The most distinctive residue of this site is a leucine that sits in a loop among lysines and arginines, a hydrophobic spot on a positively charged surface. It belongs to the target, a (2Fe-2S) ferredoxin domain-containing protein from Sphingomonadaceae.

Target sequence: MTTVRSDWSRTVLVCAKCSKKLGGGFGPRGKTSLAKALRKELGVKLGRKAPIGIVEVKCLKVCPRGAVTVVDSNDSRTWQIVRAGAPLETVIDALGLDRPDLNGSSQVQHDSAILEA

The starting design is a 93-residue minibinder: SSEELSEDEIEDKAEDIAEVLADGVMEGATTREDMEDVELDVKMYASPAVLKYIGIDAIVAKALLGLSEKELKKFLLKQAKSALKKVRKAAAS

Folding the sequences together gives this model.
Amino acid sequence: MTTVRSDWSRTVLVCAKCSKKLGGGFGPRGKTSLAKALRKELGVKLGRKAPIGIVEVKCLKVCPRGAVTVVDSNDSRTWQIVRAGAPLETVIDALGLDRPDLNGSSQVQHDSAILEA
Amino acid sequence: SSEELSEDEIEDKAEDIAEVLADGVMEGATTREDMEDVELDVKMYASPAVLKYIGIDAIVAKALLGLSEKELKKFLLKQAKSALKKVRKAAAS
């Protein structure tokens, strides 16, 4: 068995087909895919050396109208449906990806209770 | 078909491909062997067919010319768009 390493502490899967149906759906002109918009908002680089992997997958079979299906590796039992044009700060918050001042934030530790970490 | 990449989608994907390649070159990838590791990251954003049309040897040649990051990204964006369009055309036939 052969391995390839990454620095990803977390994986966010974004439905590419949903993004295609929206013609992007995000960014200033509504033409940017959610995956790319999230990456730019978080300021993370591409590839295996990024701190998180935001990856498009072909189709997750949920197919919501006017929205994009997202699966977070930290909470894969609850898939997120993100409406086109949703403020990216809101999406980041809902996925628990905002870590401007904190280490190891998660969606279950969104409030000040993160003091225990 | 509805599965074909639009011009906006090509631009969006080409920007990602160009960014990964440019980052690799700017971090010092100047030989074919250096580019083999960069290709692992590129494959996350570009199919094998797209990579074939981009032409990694041409990228190595450009890296040796010492282009600025801006000049390099501009070159790579053009190559990625061209490759994506070629793959789209081949898939439509």
């Amino acid at each position: 068995m052969t391995t390839v390493r990454s620095d990803w502490s977390r994986t966010v899967l974004v439905c590419a087909k949903c993004s295609k149906k929206l013609g992007g759906g995000f960014g200033p002109r509504g033409k940017t895919s959610l995956a790319k918009a999230l990456r730019k908002e978080l300021g993370v680089k591409l590839g295996r050396k990024a701190p998180i992997g935001i990856v498009e997958v072909k189709c997750l079979k949920v197919c919501p109208r006017g929205a994009v299906t997202v699966v977070d590796s930290n909470d894969s039992r609850t898939w997120q449906i993100v409406r086109a044009g949703a403020p990216l700060e809101t999406v980041i918050d809902a996925l628990g990806l905002d870590r401007p001042d904190l280490n190891g934030s998660s969606q279950v530790q969104h409030d000040s209770a993160i003091l225990e970490a | 078909s509805s599965e074909e990449l639009s011009e906006d989608e090509i631009e969006d994907k080409a920007e990602d491909i160009a960014e990964v390649l440019a980052d690799g070159v700017m971090e010092g990838a100047t030989t074919r062997e250096d580019m083999e590791d960069v290709e692992l990251d590129v494959k996350m954003y570009a199919s094998p067919a797209v990579l074939k049309y981009i032409g990694i040897d041409a990228i190595v040649a450009k890296a040796l010319l010492g282009l600025s990051e801006k000049e390099l990204k501009k070159f790579l964006l053009k190559q990625a768009k061209s490759a994506l369009k070629k793959v789209r055309k081949a898939a439509a036939s």

All structures and effects on binding here are computed, so they are plausible estimates rather than measurements.

In the binder's first helix, Glu19 and Val20 rest against that leucine, target Leu46, while acidic side chains pair with target Lys20, Lys31, Lys36 and Arg39. The second helix meets target Val4, Trp8 and the loop from Leu46 to Arg48. Each candidate carries substitutions in the binder and is compared with the reference, the best design so far.

## Candidate 1

Asparagine in place of Asp8, with glutamate in place of Asp41, is far inferior by the score. In the reference, Asp8 forms a salt bridge with target Lys31, and Asp41 engages both the charge and the backbone of target Arg48. The candidate cannot be placed reliably. Either the lost charge or the longer acid could be responsible.

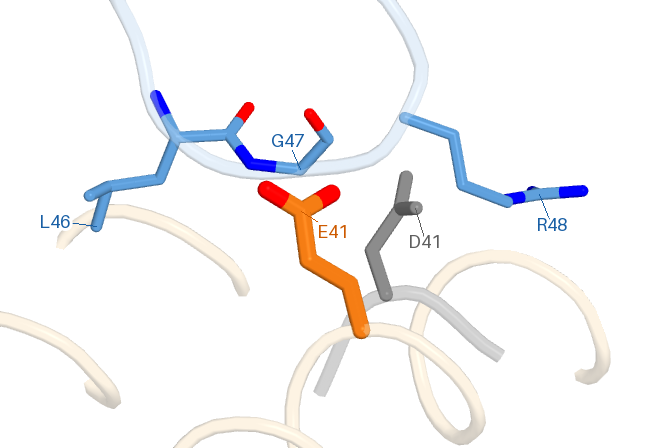
Glutamate (orange) in place of Asp41 (gray), overlaid on the reference pose, with target Leu46, Gly47 and Arg48 (blue). Each close-up shows one of several predicted models, with close polar atoms joined by dashes; some don't hold up in repeat predictions, and the text doesn't count them.

## Candidate 2

On its own, glutamate in place of Leu40 is far inferior by the score. This second-helix leucine lies against target Val4 and Arg48, and without it the binding geometry is uncertain. Although an acid could pair with arginine, the position seems to need nonpolar packing.

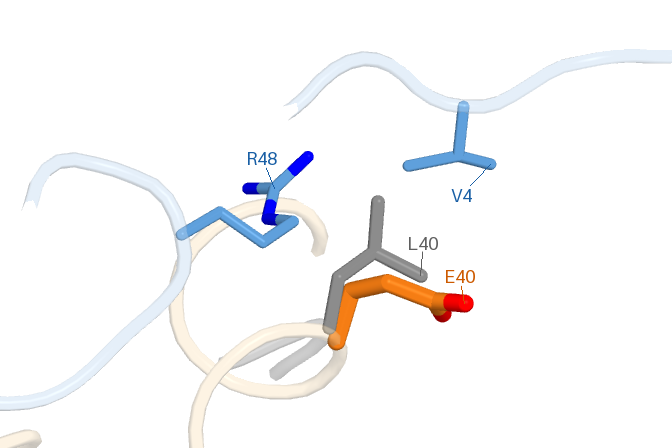
Glutamate in place of Leu40, overlaid on the reference pose near target Val4 and Arg48.

## Candidate 3

With serine in place of Glu19 and phenylalanine in place of Val20, the design is greatly inferior by the score. Both original residues touch target Leu46, and no dependable arrangement emerges afterward. Serine may cover too little of the leucine, or phenylalanine may crowd it.

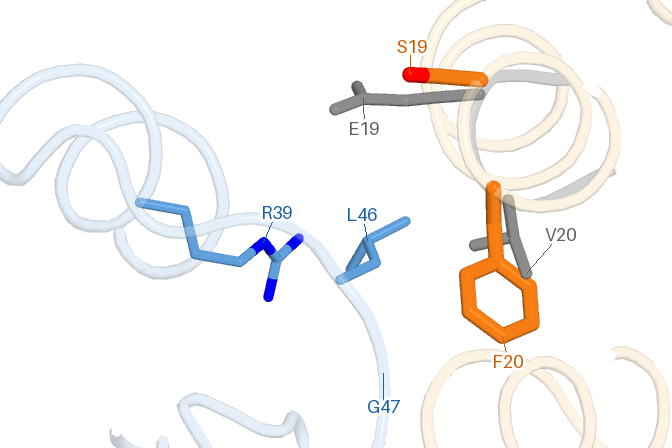
Serine in place of Glu19 and phenylalanine in place of Val20, with target Arg39, Leu46 and Gly47.

## Candidate 4

Phenylalanine in place of Glu9 and glutamate in place of Leu40 prove far inferior by the score. The first removes the acid paired with target Lys20, and the complex is poorly defined. Since the second is already damaging alone, the cost of phenylalanine is unknown.

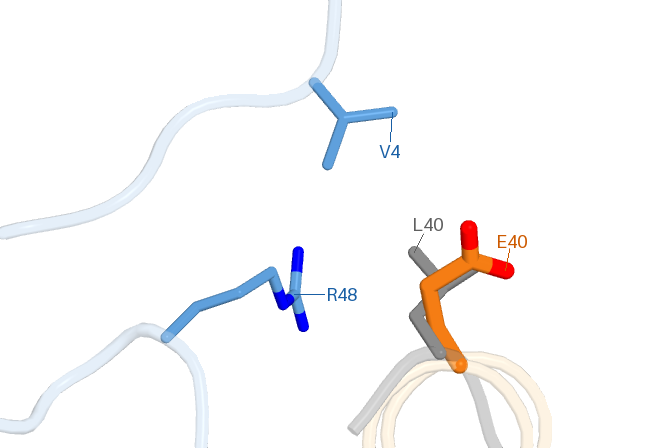
Glutamate in place of Leu40, superimposed on the reference pose beside target Val4 and Arg48.

## Candidate 5

This candidate has tryptophan in place of Ser6 and aspartate in place of Leu40, and is far inferior by the score. Ser6, in the opening loop, has no stable target contact to lose. The uncertain docking plausibly reflects another acid where leucine meets target Val4 and Arg48, though tryptophan may contribute.

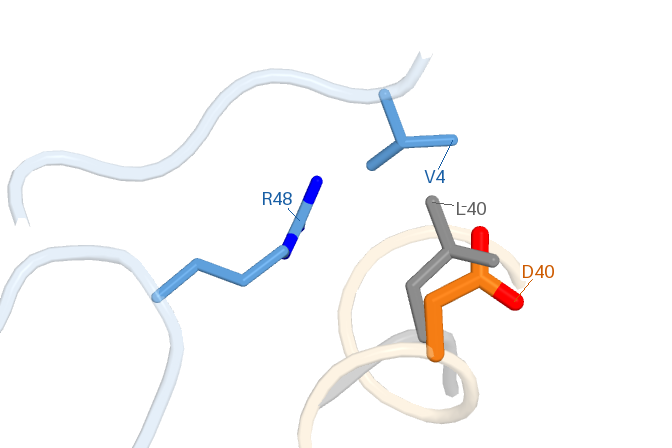
Aspartate in place of Leu40, overlaid on the reference pose with target Val4 and Arg48.

## Candidate 6

By the score, arginine in place of Glu4 with tryptophan in place of Glu15 is far inferior. Glu4 makes a backbone hydrogen bond with target Lys20, and Glu15 a salt bridge with target Lys36. The new contacts are unclear, but both substitutions reduce negative charge, which probably suits this basic surface poorly.

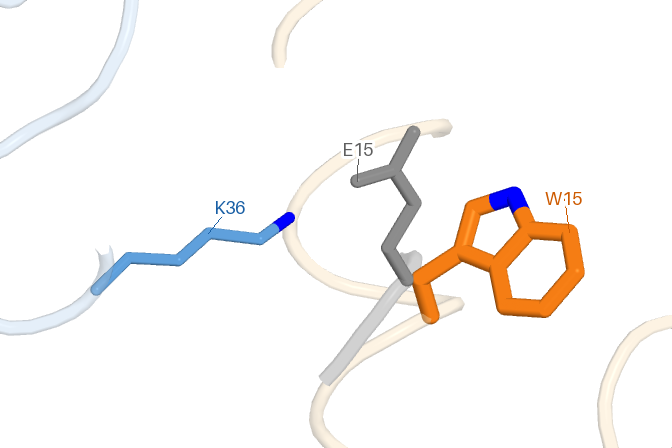
Tryptophan in place of Glu15, with target Lys36.

## Candidate 7

Aspartate in place of both Glu19 and Lys70 is inferior by the score. Glu19 leans on target Leu46, whereas Lys70, in the fifth helix, has no lasting target contact. A shorter side chain may reach the leucine less well, but the predicted placement is too uncertain to tell.

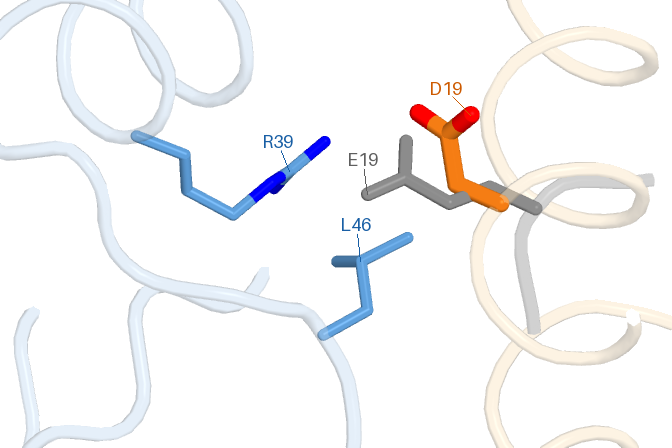
Aspartate in place of Glu19, with target Arg39 and Leu46.

## Candidate 8

Alanine in place of Glu33, with leucine in place of Met44, is superior by the score. In the second helix, Met44 contacts target Trp8, Gly47 and Arg48, and leucine keeps the first two. Position 33 makes no steady contact either way. The less flexible leucine may fit the tryptophan better, although neither substitution is tested alone. Both carry forward into the new reference.

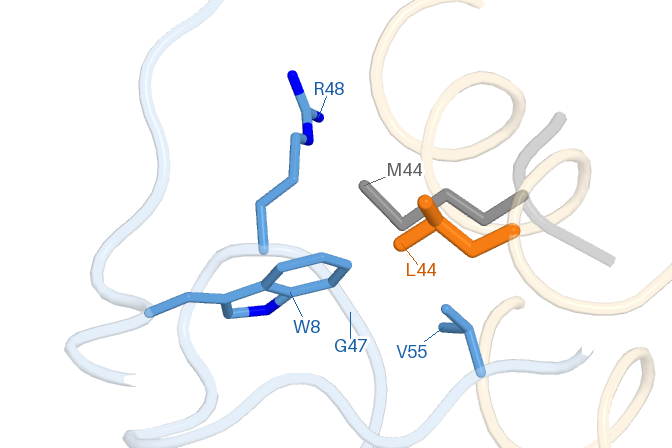
Leucine in place of Met44, with target Trp8, Gly47, Arg48 and Val55.

## Candidate 9

With histidine in place of Asp12 and serine in place of Glu19, the result is far inferior by the score. Asp12 hydrogen-bonds to target Ser33 and holds target Lys36 through packing, a backbone hydrogen bond and a salt bridge. Disturbing this network, or the contact of Glu19 with target Leu46, could explain why no reliable pose remains.

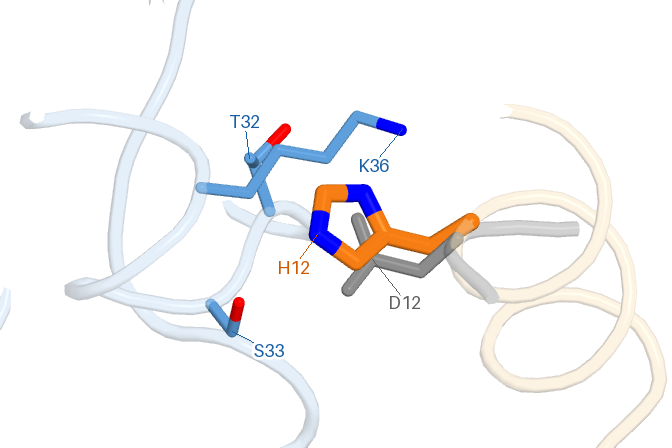
Histidine in place of Asp12, overlaid on the reference pose with target Thr32, Ser33 and Lys36.

## Candidate 10

Lysine in place of both Glu9 and Glu19 is greatly inferior by the score. These first-helix glutamates meet target Lys20 and Leu46, respectively. Reversing both charges leaves the binder's position unresolved, probably through repulsion from the basic site.

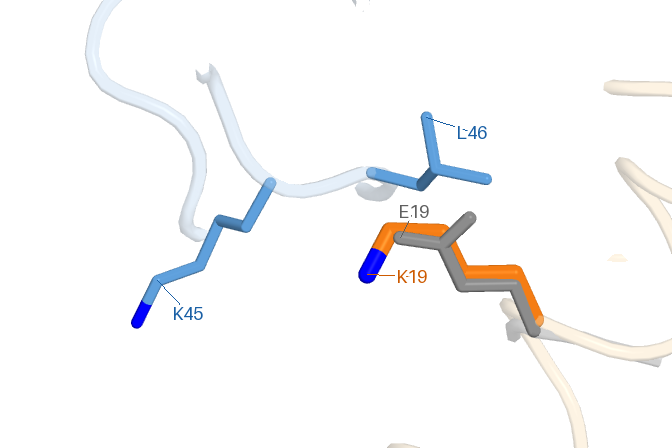
Lysine in place of Glu19, superimposed on the reference pose with target Lys45 and Leu46.

## Candidate 11

A single substitution, tyrosine in place of Glu19, is superior by the score and joins the reference. Where glutamate packs against target Leu46, tyrosine only grazes it. Elsewhere, binder Ser2 gains a backbone hydrogen bond to target Lys20, and binder Asp12 loses its salt bridge with target Lys36. These contacts do not clearly explain the gain.

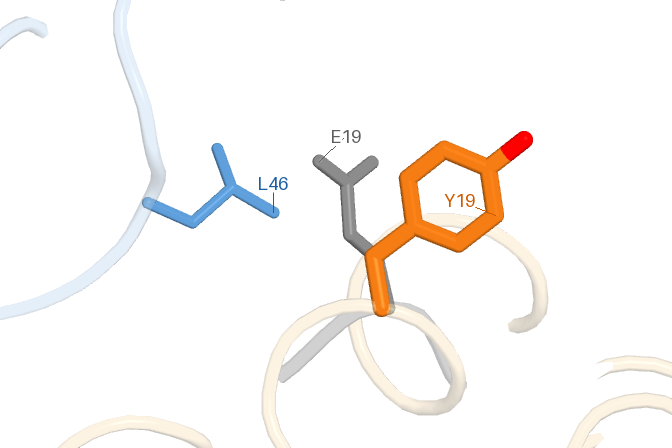
Tyrosine in place of Glu19, with target Leu46.

## Candidate 12

Histidine in place of Leu44 is far inferior by the score. Leucine sits against target Trp8 and Gly47, while histidine yields no trustworthy complex. Its polar ring is presumably a poor match for this nonpolar patch.

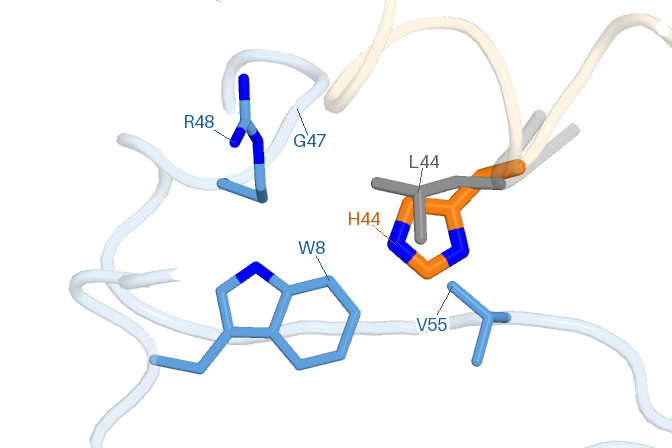
Histidine in place of Leu44, overlaid on the reference pose with target Trp8, Gly47, Arg48 and Val55.

## Candidate 13

By the score, glutamine in place of Leu44 is far inferior. Packing against target Trp8 and Gly47 gives way to an uncertain pose. Glutamine is close in size to methionine, which is tolerated here, so polarity is a likelier cause than bulk.

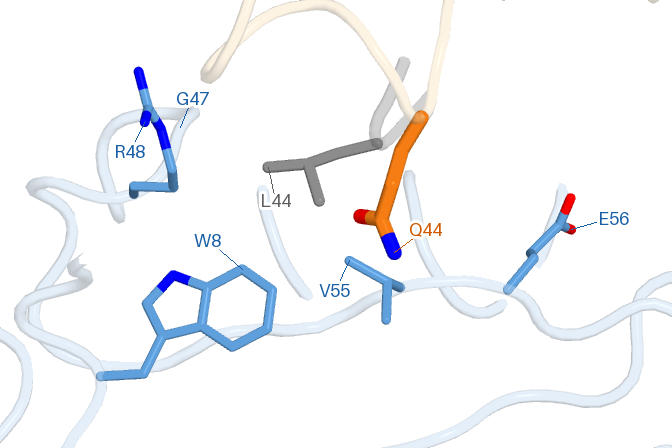
Glutamine in place of Leu44, overlaid on the reference pose with target Trp8, Gly47, Arg48, Val55 and Glu56.

## Candidate 14

Glutamate in place of Ser2 and serine in place of Leu40 make a design far inferior by the score. In the reference, Ser2 has a backbone hydrogen bond to target Lys20, and Leu40 lies along target Arg48. The candidate has no clear placement, consistent with a need for nonpolar bulk at position 40, though the two effects cannot be separated.

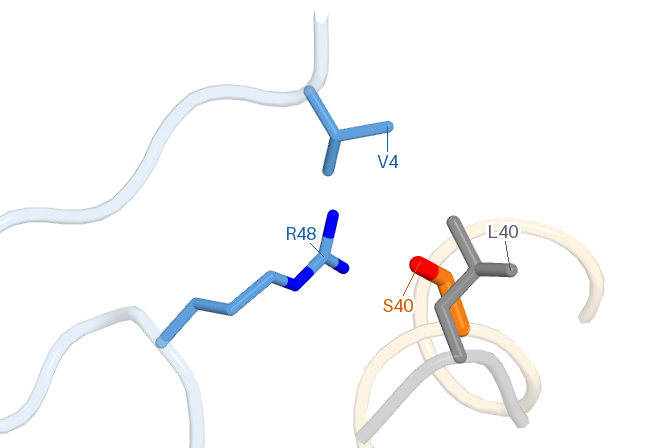
Serine in place of Leu40, superimposed on the reference pose with target Val4 and Arg48.

## Candidate 15

The pairing of threonine in place of Leu5 with tyrosine in place of Asp12 is greatly inferior by the score. Leu5 only brushes target Lys20, whereas Asp12 packs against target Lys36 and makes a backbone hydrogen bond to it. The new arrangement is unreliable, and a bulky ring at that close contact is one possible cause.

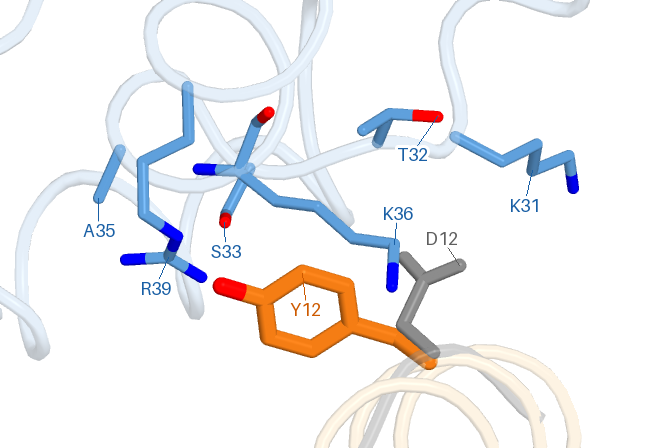
Tyrosine in place of Asp12, overlaid on the reference pose with target Lys31, Thr32, Ser33, Ala35, Lys36 and Arg39.

## Candidate 16

Glutamine in place of Asp12, with nothing else changed, is far inferior by the score. Aspartate fits against target Lys36, but glutamine leaves the docking in doubt. Together with the histidine and tyrosine results, this suggests a need for a short, acidic side chain, even where no salt bridge is modelled.

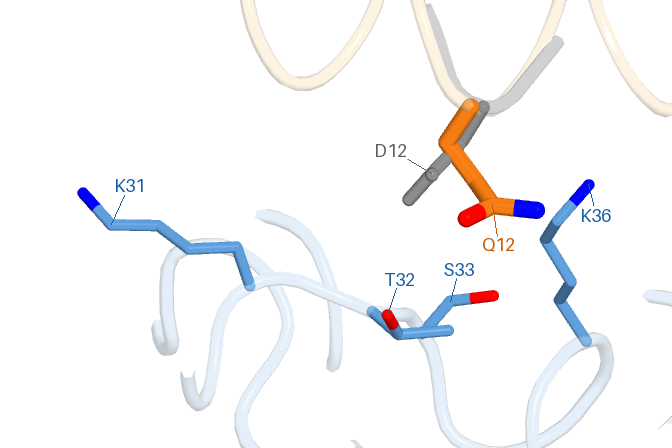
Glutamine in place of Asp12, overlaid on the reference pose with target Lys31, Thr32, Ser33 and Lys36.

## Candidate 17

With aspartate in place of both Ser2 and Glu4, the design is superior by the score and becomes the reference. Position 4 keeps its backbone hydrogen bond to target Lys20, position 2 loses its own, and binder Tyr19 gains packing against target Lys45. That packing or the loop's added negative charge may help, but neither substitution can be credited alone.

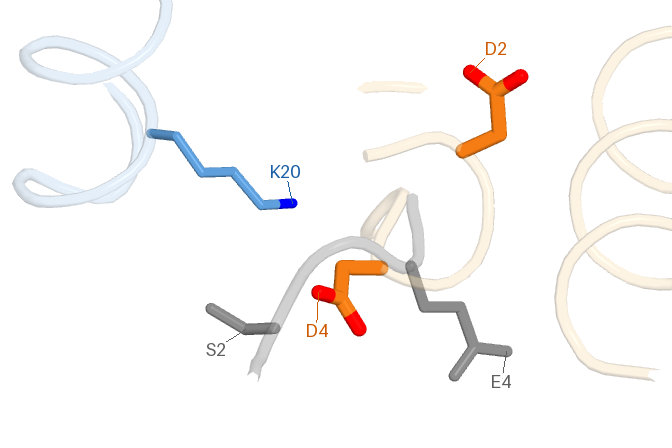
Aspartate in place of both Ser2 and Glu4, with target Lys20.

## Candidate 18

Arginine in place of Asp57 proves far inferior by the score. Neither side chain at this fourth-helix position steadily touches the target. Even so, binder Asp8 loses a salt bridge with target Arg29, and binder Glu9 and Tyr19 lose packing against target Lys20 and Lys45, respectively. The effect seems indirect, perhaps acting through net charge or the binder's fold.

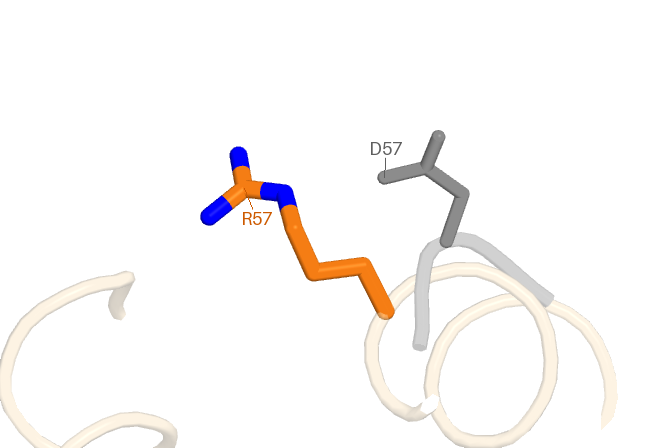
Arginine in place of Asp57, with no target residue near enough to draw.

## Candidate 19

Methionine in place of both Lys43 and Leu77 is far inferior by the score. These positions, in the second and fifth helices, lack stable target contacts before and after. Binder Asp8 shifts its salt bridge from target Arg29 to Lys31, binder Asp12 regains one with target Lys36, and packing of Asp8 on target Lys31 and of Glu9 on target Lys20 is lost. Such mixed changes do not explain so large a decline.

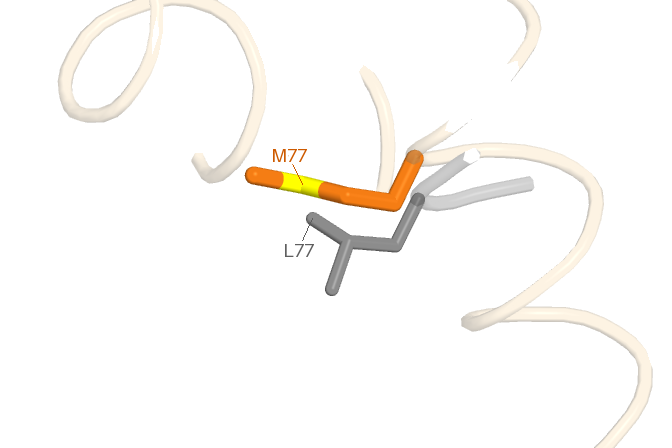
Methionine in place of Leu77, with no target residue near enough to draw.

## The resulting design

Candidate 17 is the overall best, far superior to the start by the score and with a confidently predicted interface. It carries aspartate in place of Ser2 and Glu4, tyrosine in place of Glu19, alanine in place of Glu33 and leucine in place of Met44.

Final sequence: SDEDLSEDEIEDKAEDIAYVLADGVMEGATTRADMEDVELDVKLYASPAVLKYIGIDAIVAKALLGLSEKELKKFLLKQAKSALKKVRKAAAS

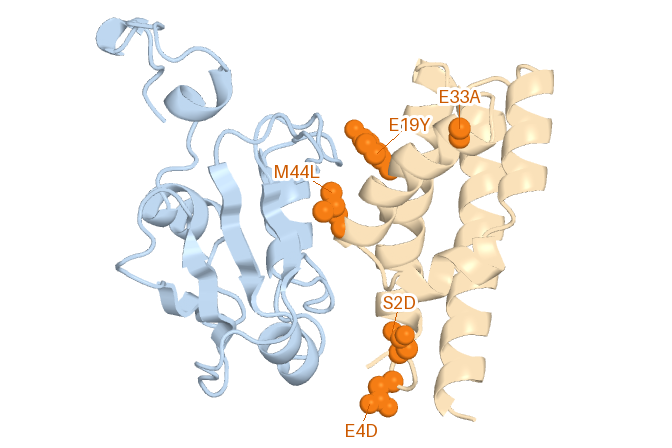
The final complex, with the target pale blue, the binder pale orange and side chains that differ from the start as orange spheres.

The predictions favor an acidic binder with well-placed nonpolar side chains. Along the first helix, Asp8 pairs with target Arg29, Glu9 with target Lys20, Glu15 with target Lys36, Asp16 with target Lys36 and Arg39, and Glu27 with target Lys49. Position 12 does best as a short acid against target Lys36. On the second helix, Asp37 and Asp41 hold target Arg48. Among these acids, only Asp12 is tested alone.

For packing, the predictions favor tyrosine at position 19, which joins binder Val20 and Tyr45 around target Leu46. They also favor leucine at position 40 against target Arg48, and leucine at position 44 against target Trp8, Gly47 and Val55. They disfavor polar side chains at 40 and 44, larger neutral ones at 12, and trading acids for bases, even at a position away from the interface.